The starting design was a nanobody (VHH) that lay against a DUF2528 family protein from Oxalobacteraceae, reaching it with all three CDRs. No binder described here was made or tested: structures and outcomes alike were computed.

Target sequence: MSNWTRYTLTYDDTCSDVVVDVREPASAETVALCTEINGFWSGADERIKEADGDVVLAVLEMLCRRALYEDLTSLNALHDFTVRGVEGWPLLDGSEGIKLVSTERIEFDGDVSVETEPVGDVA

Starting nanobody, numbered sequentially rather than by an antibody scheme: EVQLVESGGGLVQAGGSLRLSCAASGSISSYSSMRWYRQAPGKQRELVASISSTGYLNYVDSVKGRFTISRDNAENTLYLQMNSLKPEDTAVYYCWDYRYGRGAAPYWGQGTQVTVSS

Folding the sequences together gives this model.
């Protein structure tokens, strides 16, 4: 019987949550999978450094941003990551040890300010 | 794209064994995960076994200890060894492959029938 850990990742600017379940995060299998995911994209070393050497956390932070972005562009990040497929990511339906449980959509309901200045001719 | 062709299904007595094969087109990359699903008449398709891109194996509880998933990357072939077969294992078995490079999408095979008589 495998032990799972639930992570709730909050994107601070919007307070939007992404919930992810990870099978045995310290296991060699999960670390190997996360190392492969992290290495698919450029900036792998920087992400690990920002996560104090924790590749699982580095991947989960990247997933939080990517899933919120996916919701903005497709309106269904959960389906895209668990069914359709997203480049650079295994399917996150839990069968490989990472399950995307839910995403909270970013809302754009704040005030908008306007500032103007003349710029002359525009080519 | 990826083409998947299953073989090895058939009729077998309860307690018997079968080995399913799934030939996958193209080179298997380090970013490929593969699965066996099955669908019994009147039921939803269910996961049976999976092998992750890093080699981690997973099985549904009802087949643990009886079924073994394996993959031969040199032959681009996925296998399912099915031992101690039961009538409730009767289903169409489907191969599934997901490669998460450019154009990431899962692909399904056509299915192979497994029938286990009592």
């Amino acid at each position: 019987m495998s032990n799972w850990t639930r992570y709730t990742l909050t994107y601070d600017d919007t307070c939007s949550d992404v919930v992810v379940d990870v099978r045995e995060p310290a296991s060699a299998e999960t670390v190997a999978l996360c190392t492969e995911i992290n290495g698919f994209w450029s900036g792998a070393d920087e992400r690990i450094k920002e996560a104090d050497g924790d590749v699982v956390l580095a991947v989960l932070e990247m997933l939080c941003r990517r899933a919120l972005y996916e919701d903005l562009t497709s309106l269904n990040a959960l389906h895209d990551f668990t069914v359709r497929g997203v480049e650079g990511w295994p399917l996150l339906d839990g069968s490989e040890g990472i399950k995307l449980v839910s995403t909270e959509r970013i809302e754009f309901d704040g005030d908008v300010s306007v500032e103007t200045e003349p710029v002359g001719d525009v080519a | 794209e990826v083409q998947l062709v299953e073989s090895g299904g058939g009729l077998v007595q309860a307690g018997g064994s079968l080995r399913l094969s799934c030939a996958a087109s193209g080179s298997i990359s380090s970013y490929s995960s593969m699965r066996w699903y099955r669908q019994a008449p009147g039921k939803q398709r269910e996961l049976v076994a999976s092998i992750s891109s890093t080699g981690y194996l997973n099985y549904v509880d009802s087949v643990k200890g009886r079924f073994t998933i394996s993959r031969d990357n040199a032959e681009n072939t996925l296998y399912l060894q099915m031992n101690s077969l039961k009538p409730e294992d009767t289903a169409v078995y489907y191969c599934w492959d997901y490669r998460y490079g450019r154009g990431a999408a899962p692909y399904w095979g056509q299915g192979t029938q497994v029938t286990v008589s009592s």

The site was an acidic helix and a neighboring loop. The binder's Tyr31, Ser53 and Thr54 met the helix around target Glu36, while binder Trp96, Tyr98 and Tyr100 covered the loop around target Pro90 and Leu91. Binder Ser33 and Arg35 engaged target Glu96 and Asp93, respectively.

The first step combined Tyr31Ile, Ser52Val and Tyr100Leu, and was predicted to reduce binding greatly. The variant had no reliable pose. Binder Tyr100 had hydrogen-bonded to target Glu36 while lying against Gly88, Trp89 and Pro90, and leucine cannot make that side-chain bond. The ring of binder Tyr31, against target Glu36 and Phe40, was also gone.

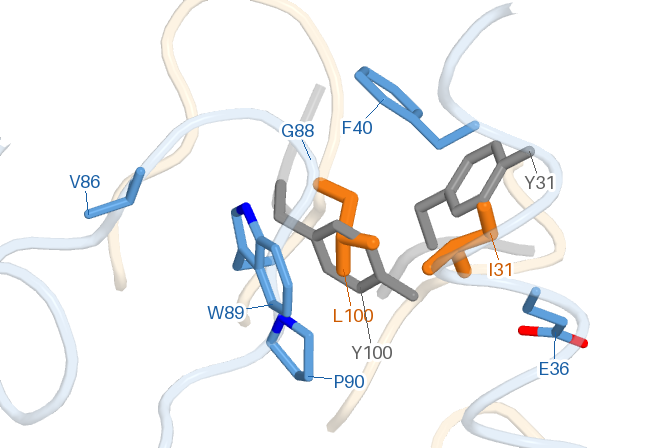
Tyr100Leu and Tyr31Ile with target Glu36, Phe40 and Trp89, old side chains in gray, new ones in orange and target residues in blue. Dashes in these pictures mark polar contacts in a single prediction; the text counts only contacts that most of the models share.

In the Ser33Tyr and Tyr100Arg variant, modelled binding was far weaker than in the starting design, and its placement was uncertain. Arginine might have paired with target Glu36, but is a poor copy of a ring against Pro90. Tyrosine may also have crowded the spot where binder Ser33 had bonded to target Glu96.

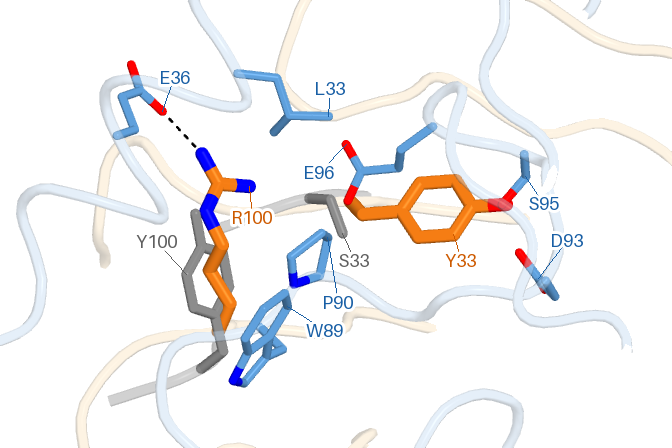
Tyr100Arg and Ser33Tyr with target Glu36, Pro90 and Glu96.

Carrying Ser52Gly, Thr54Asp and Gly101Leu, the binder was expected to attach much less firmly. No dependable complex emerged. Binder Thr54 had rested on target Ala32, Leu33 and Glu36, a partly nonpolar, partly acidic patch that probably disfavors aspartate. Glycine also removed the side chain that binder Ser52 had set against target Glu96.

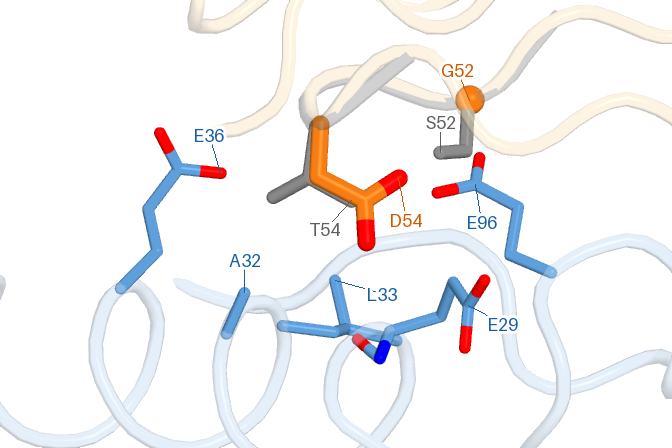
Thr54Asp and Ser52Gly, laid onto the earlier pose, with target Leu33, Glu36 and Glu96.

With Arg35His, Ser52His and Tyr100Asp, the predicted interface was far worse than the starting one, with no trustworthy pose. Histidine, shorter and mostly neutral, was unlikely to keep binder Arg35's salt bridge to target Asp93. Aspartate at binder position 100 would have brought a negative charge toward target Glu36.

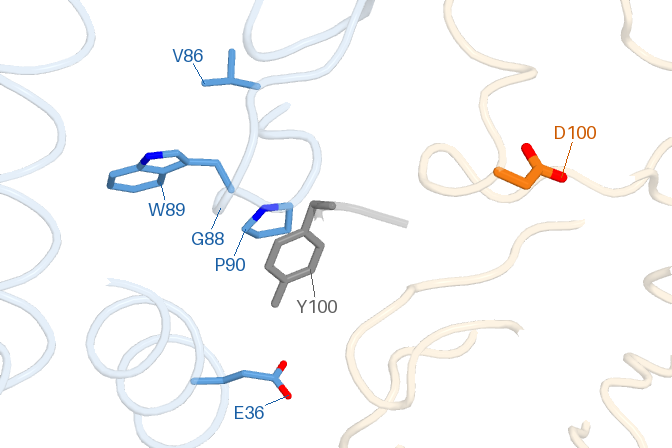
Tyr100Asp, laid onto the earlier pose, with target Glu36, Trp89 and Pro90.

The variant with Tyr31Phe, Tyr100Leu and Gly101Arg was computed to be a much weaker binder, and it could not be placed reliably. Phenylalanine preserved the ring at binder position 31, and binder Gly101 had only grazed target Phe40 and Glu87. Suspicion therefore fell on losing Tyr100, although replacing glycine can also strain a loop.

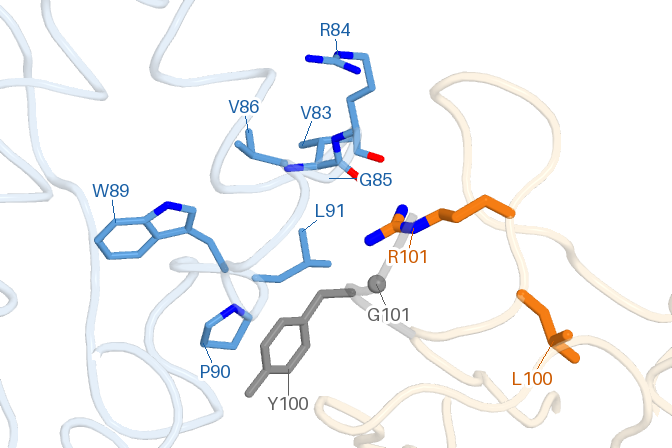
Tyr100Leu and Gly101Arg, laid onto the earlier pose, with target Val86, Trp89 and Pro90.

The next step, Tyr31Gln with Ser52Pro and Tyr56Arg, was predicted to leave binding about unchanged. Binder Tyr56 had leaned on target Arg23 and Glu29. The arginine formed salt bridges with target Glu24 and Glu29 and a hydrogen bond to Ser2, but sat near the like charge of Arg23. Binder Pro52 kept contact with target Glu96, while Gln31 only brushed the helix. Target Glu36 traded its contacts with binder Ser53 and Thr54 for a hydrogen bond from Ser30. Gains and losses apparently cancelled, and the starting design stayed.

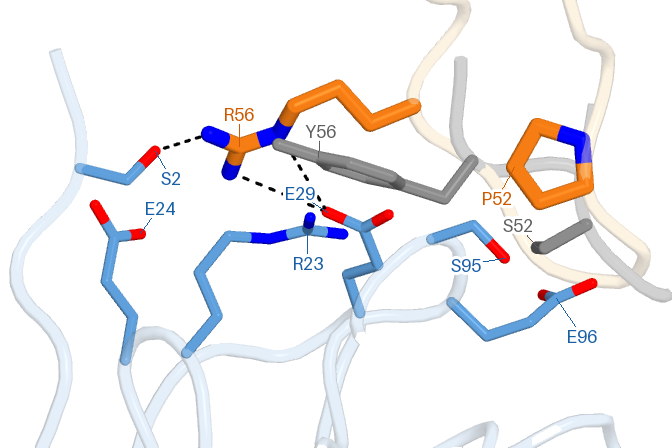
Tyr56Arg and Ser52Pro with target Arg23, Glu24, Glu29 and Glu96.

In the Ser33Gln, Ser50Gly and Gly103Glu variant, predicted binding was stronger than in the starting design. Binder Gln33 kept serine's hydrogen bond to target Glu96, and its longer reach added packing against Pro90 and a bond to the Leu91 backbone. Neither binder Gly50 nor Glu103 held a steady contact, making glutamine the likeliest contributor, though it was not isolated. All three substitutions were carried forward into the best design so far.

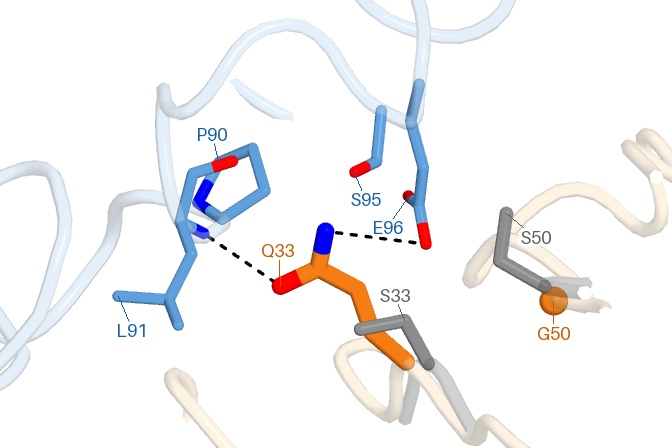
Ser33Gln and Ser50Gly with target Pro90, Leu91 and Glu96.

Carrying Arg35Lys, Ile51Asn and Ser52Val, the binder was expected to hold far less firmly than the best design so far, and its pose was unresolved. Lysine kept the charge but lacked the reach and forked tip with which binder Arg35 met target Asp93. Branched valine may have fitted badly beside target Glu96, and binder Ile51, at the edge of the interface, may have supported the nanobody's own fold.

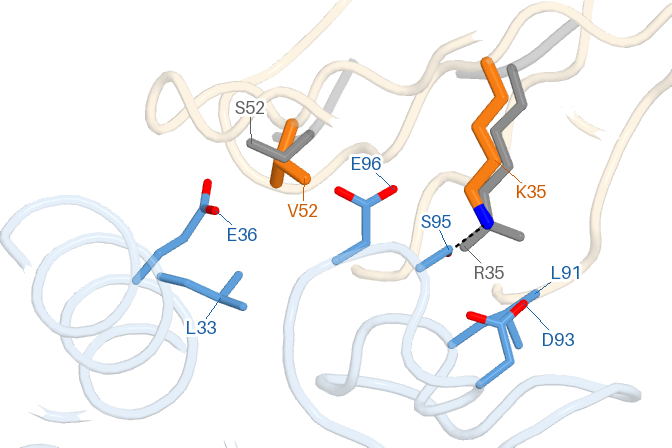
Arg35Lys and Ser52Val with target Asp93, Ser95 and Glu96.

For Gly50Ser with Arg102Pro, the modelled interface was worse than that of the best design so far. The restored serine made no steady contact, and proline, like the arginine before it, only skimmed target Glu87. Binder Ala104 lost its packing against Glu87, perhaps through a shift in CDR3, but the contacts explained little else.

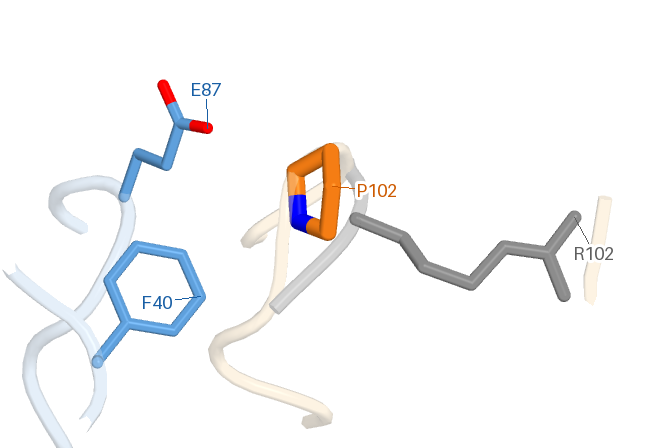
Arg102Pro with target Phe40 and Glu87.

The Ser53Trp, Tyr56Arg and Trp96Leu variant was predicted to be a far weaker binder, with no credible placement. Tyr56Arg had been tolerated in other company, which pointed toward the other substitutions. Bulky tryptophan replaced the small hydroxyl that bonded binder Ser53 to target Glu36, and leucine offered target Leu91 less surface than binder Trp96 had.

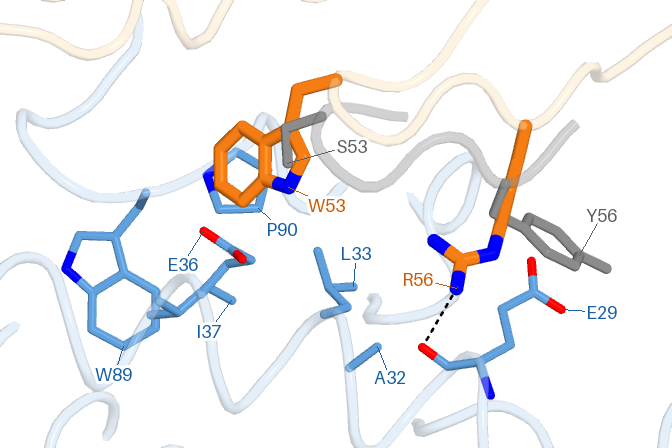
Ser53Trp and Tyr56Arg with target Glu29, Leu33 and Glu36.

The following step paired Gly50Ser with Pro106Gln and was predicted to enhance binding. Binder Pro106 had scarcely reached target Val83 and Arg84, whereas glutamine's amide hydrogen-bonded to their backbone. This time binder Ser50 bonded to target Glu96, which also gained a salt bridge from binder Arg35. Binder Tyr31 added bonds to the backbone of target Glu36 and Phe40, though Ala104 left target Val86. Since Gly50Ser had also appeared in a weaker variant, its value seemed to depend on context. Both substitutions were kept in the new best design so far.

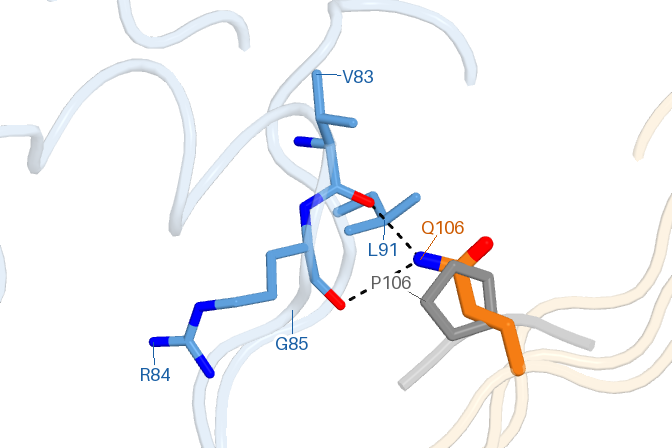
Pro106Gln with target Val83, Arg84 and Gly85.

In the Thr54Ile, Tyr56His and Tyr100Val variant, computed binding was far weaker than in the best design so far, and no pose was convincing. Valine could hardly span from target Glu36 to Pro90 as tyrosine had. Binder Tyr56 by now hydrogen-bonded to target Arg23 and lay against Glu29, Glu96 and Gly97, a spread that the smaller histidine might not cover.

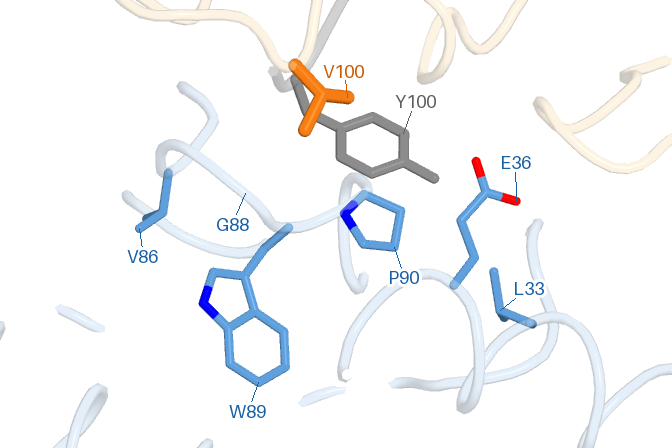
Tyr100Val with target Glu36, Trp89 and Pro90.

Carrying Tyr31Leu, Leu57Thr and Arg102Lys, the binder was expected to attach less firmly. Binder Leu31 still rested on target Glu36 and Phe40 but lacked tyrosine's hydrogen bonds to their backbone. Binder Thr57 lost a glancing contact with target Arg23, and neighboring Asn58 lost its bond to the backbone of target Ser95. Lysine remained as peripheral as arginine, so the missing hydrogen bonds were the plausible cost.

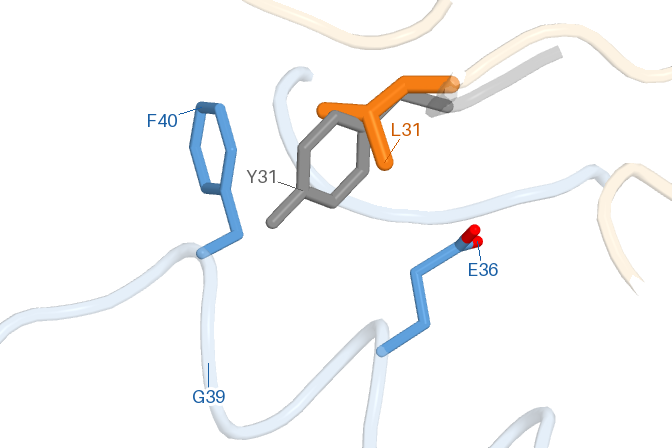
Tyr31Leu with target Glu36, Gly39 and Phe40.

With Leu57Ile, Tyr98His and Arg102Pro, the predicted interface was better than that of the best design so far. Binder Pro102 now sat against target Phe40, a good nonpolar pairing where arginine had made only passing contact. Binder His98 stayed on target Pro90 and Leu91 but gave up tyrosine's contact with Gly85 and its bonds to the Val86 and Trp89 backbone. Binder Ile57, like leucine, only grazed target Arg23. The contacts did not fully explain the gain, and proline's earlier showing suggested that it needed suitable neighbors. All three substitutions were carried forward.

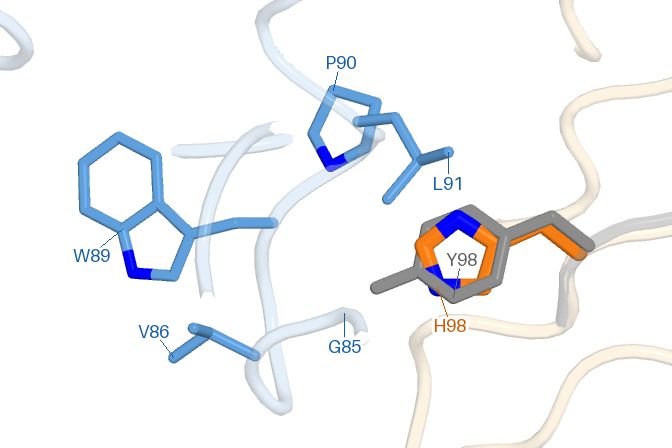
Tyr98His with target Val86, Trp89, Pro90 and Leu91.

The variant with Tyr31His, Tyr100Arg and Pro102Ala was modelled as a much weaker binder than the best design so far, without a reliable pose. It removed the tyrosines that both engaged target Glu36, along with the proline ring that lay against Phe40. Any of these losses could have contributed.

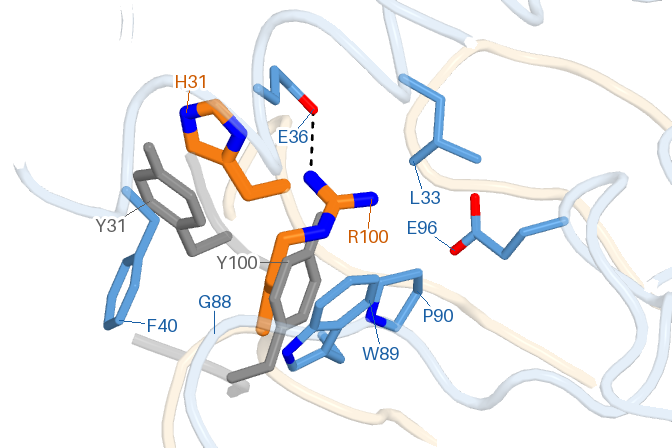
Tyr100Arg and Tyr31His with target Glu36, Phe40 and Pro90.

A step combining Ser30Asp and Ser52Lys was predicted to reduce binding greatly, and the complex was again uncertain. Binder Ser30 had been just within reach of target Glu36, which could repel aspartate. Lysine offered a complementary charge to target Glu96 but may have been too long for the space around binder Ser52.

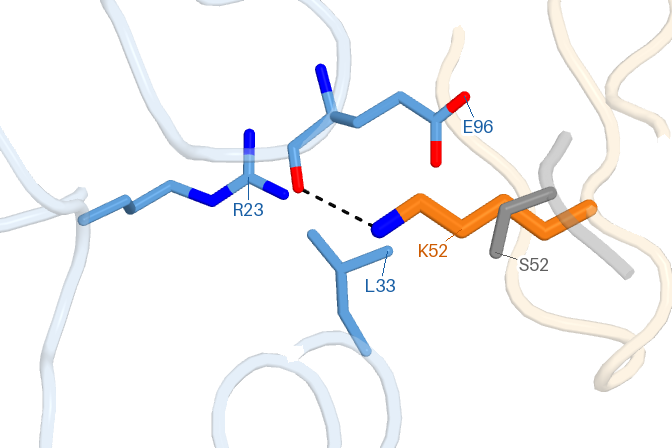
Ser52Lys with target Arg23, Leu33 and Glu96.

The best design overall carried Ser33Gln, Leu57Ile, Tyr98His, Arg102Pro, Gly103Glu and Pro106Gln, with Ser50 restored. It was predicted to bind far better than the starting design, with a confidently modelled interface.

Final sequence: EVQLVESGGGLVQAGGSLRLSCAASGSISSYSQMRWYRQAPGKQRELVASISSTGYINYVDSVKGRFTISRDNAENTLYLQMNSLKPEDTAVYYCWDHRYGPEAAQYWGQGTQVTVSS

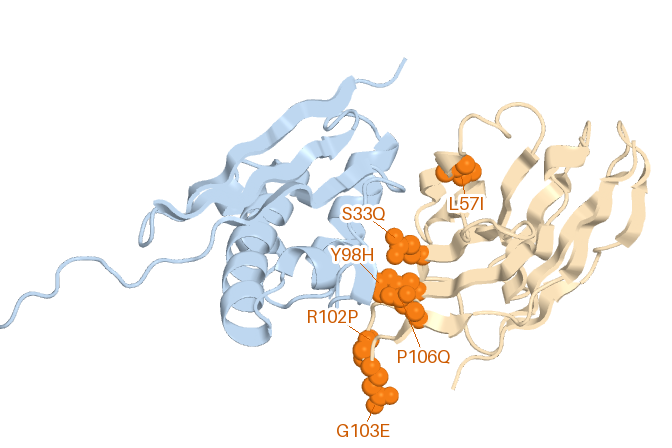
The final complex, with the target in pale blue, the binder in pale orange and side chains that differ from the start as orange spheres.

The predictions favored a binder that bridges the target's helix and loop, although substitutions always came in groups and no position was tested alone. Tyr100 had the strongest case: it bonded to target Glu36 and the Gly88 backbone while covering Trp89 and Pro90, and every variant lacking it fared far worse. On the helix, the preferred binder residues were Tyr31, with its ring and hydroxyl, small polar Ser53 and Thr54, and Pro102 against target Phe40.

Around target Asp93 and Glu96, the models favored Arg35 for charge and Gln33 and Ser50 as hydrogen-bond donors, with Tyr56 and Asn58 bonding to nearby target Arg23. Target Pro90 and Leu91 suited the rings of binder His98 and Trp96, and the backbone at target Val83 and Arg84 suited the amide of Gln106. The predictions argued against replacing Tyr100 or Arg35, putting acids near target Glu36, and adding bulk at binder positions 52 to 54. At position 52, only proline stood in for serine without a predicted loss.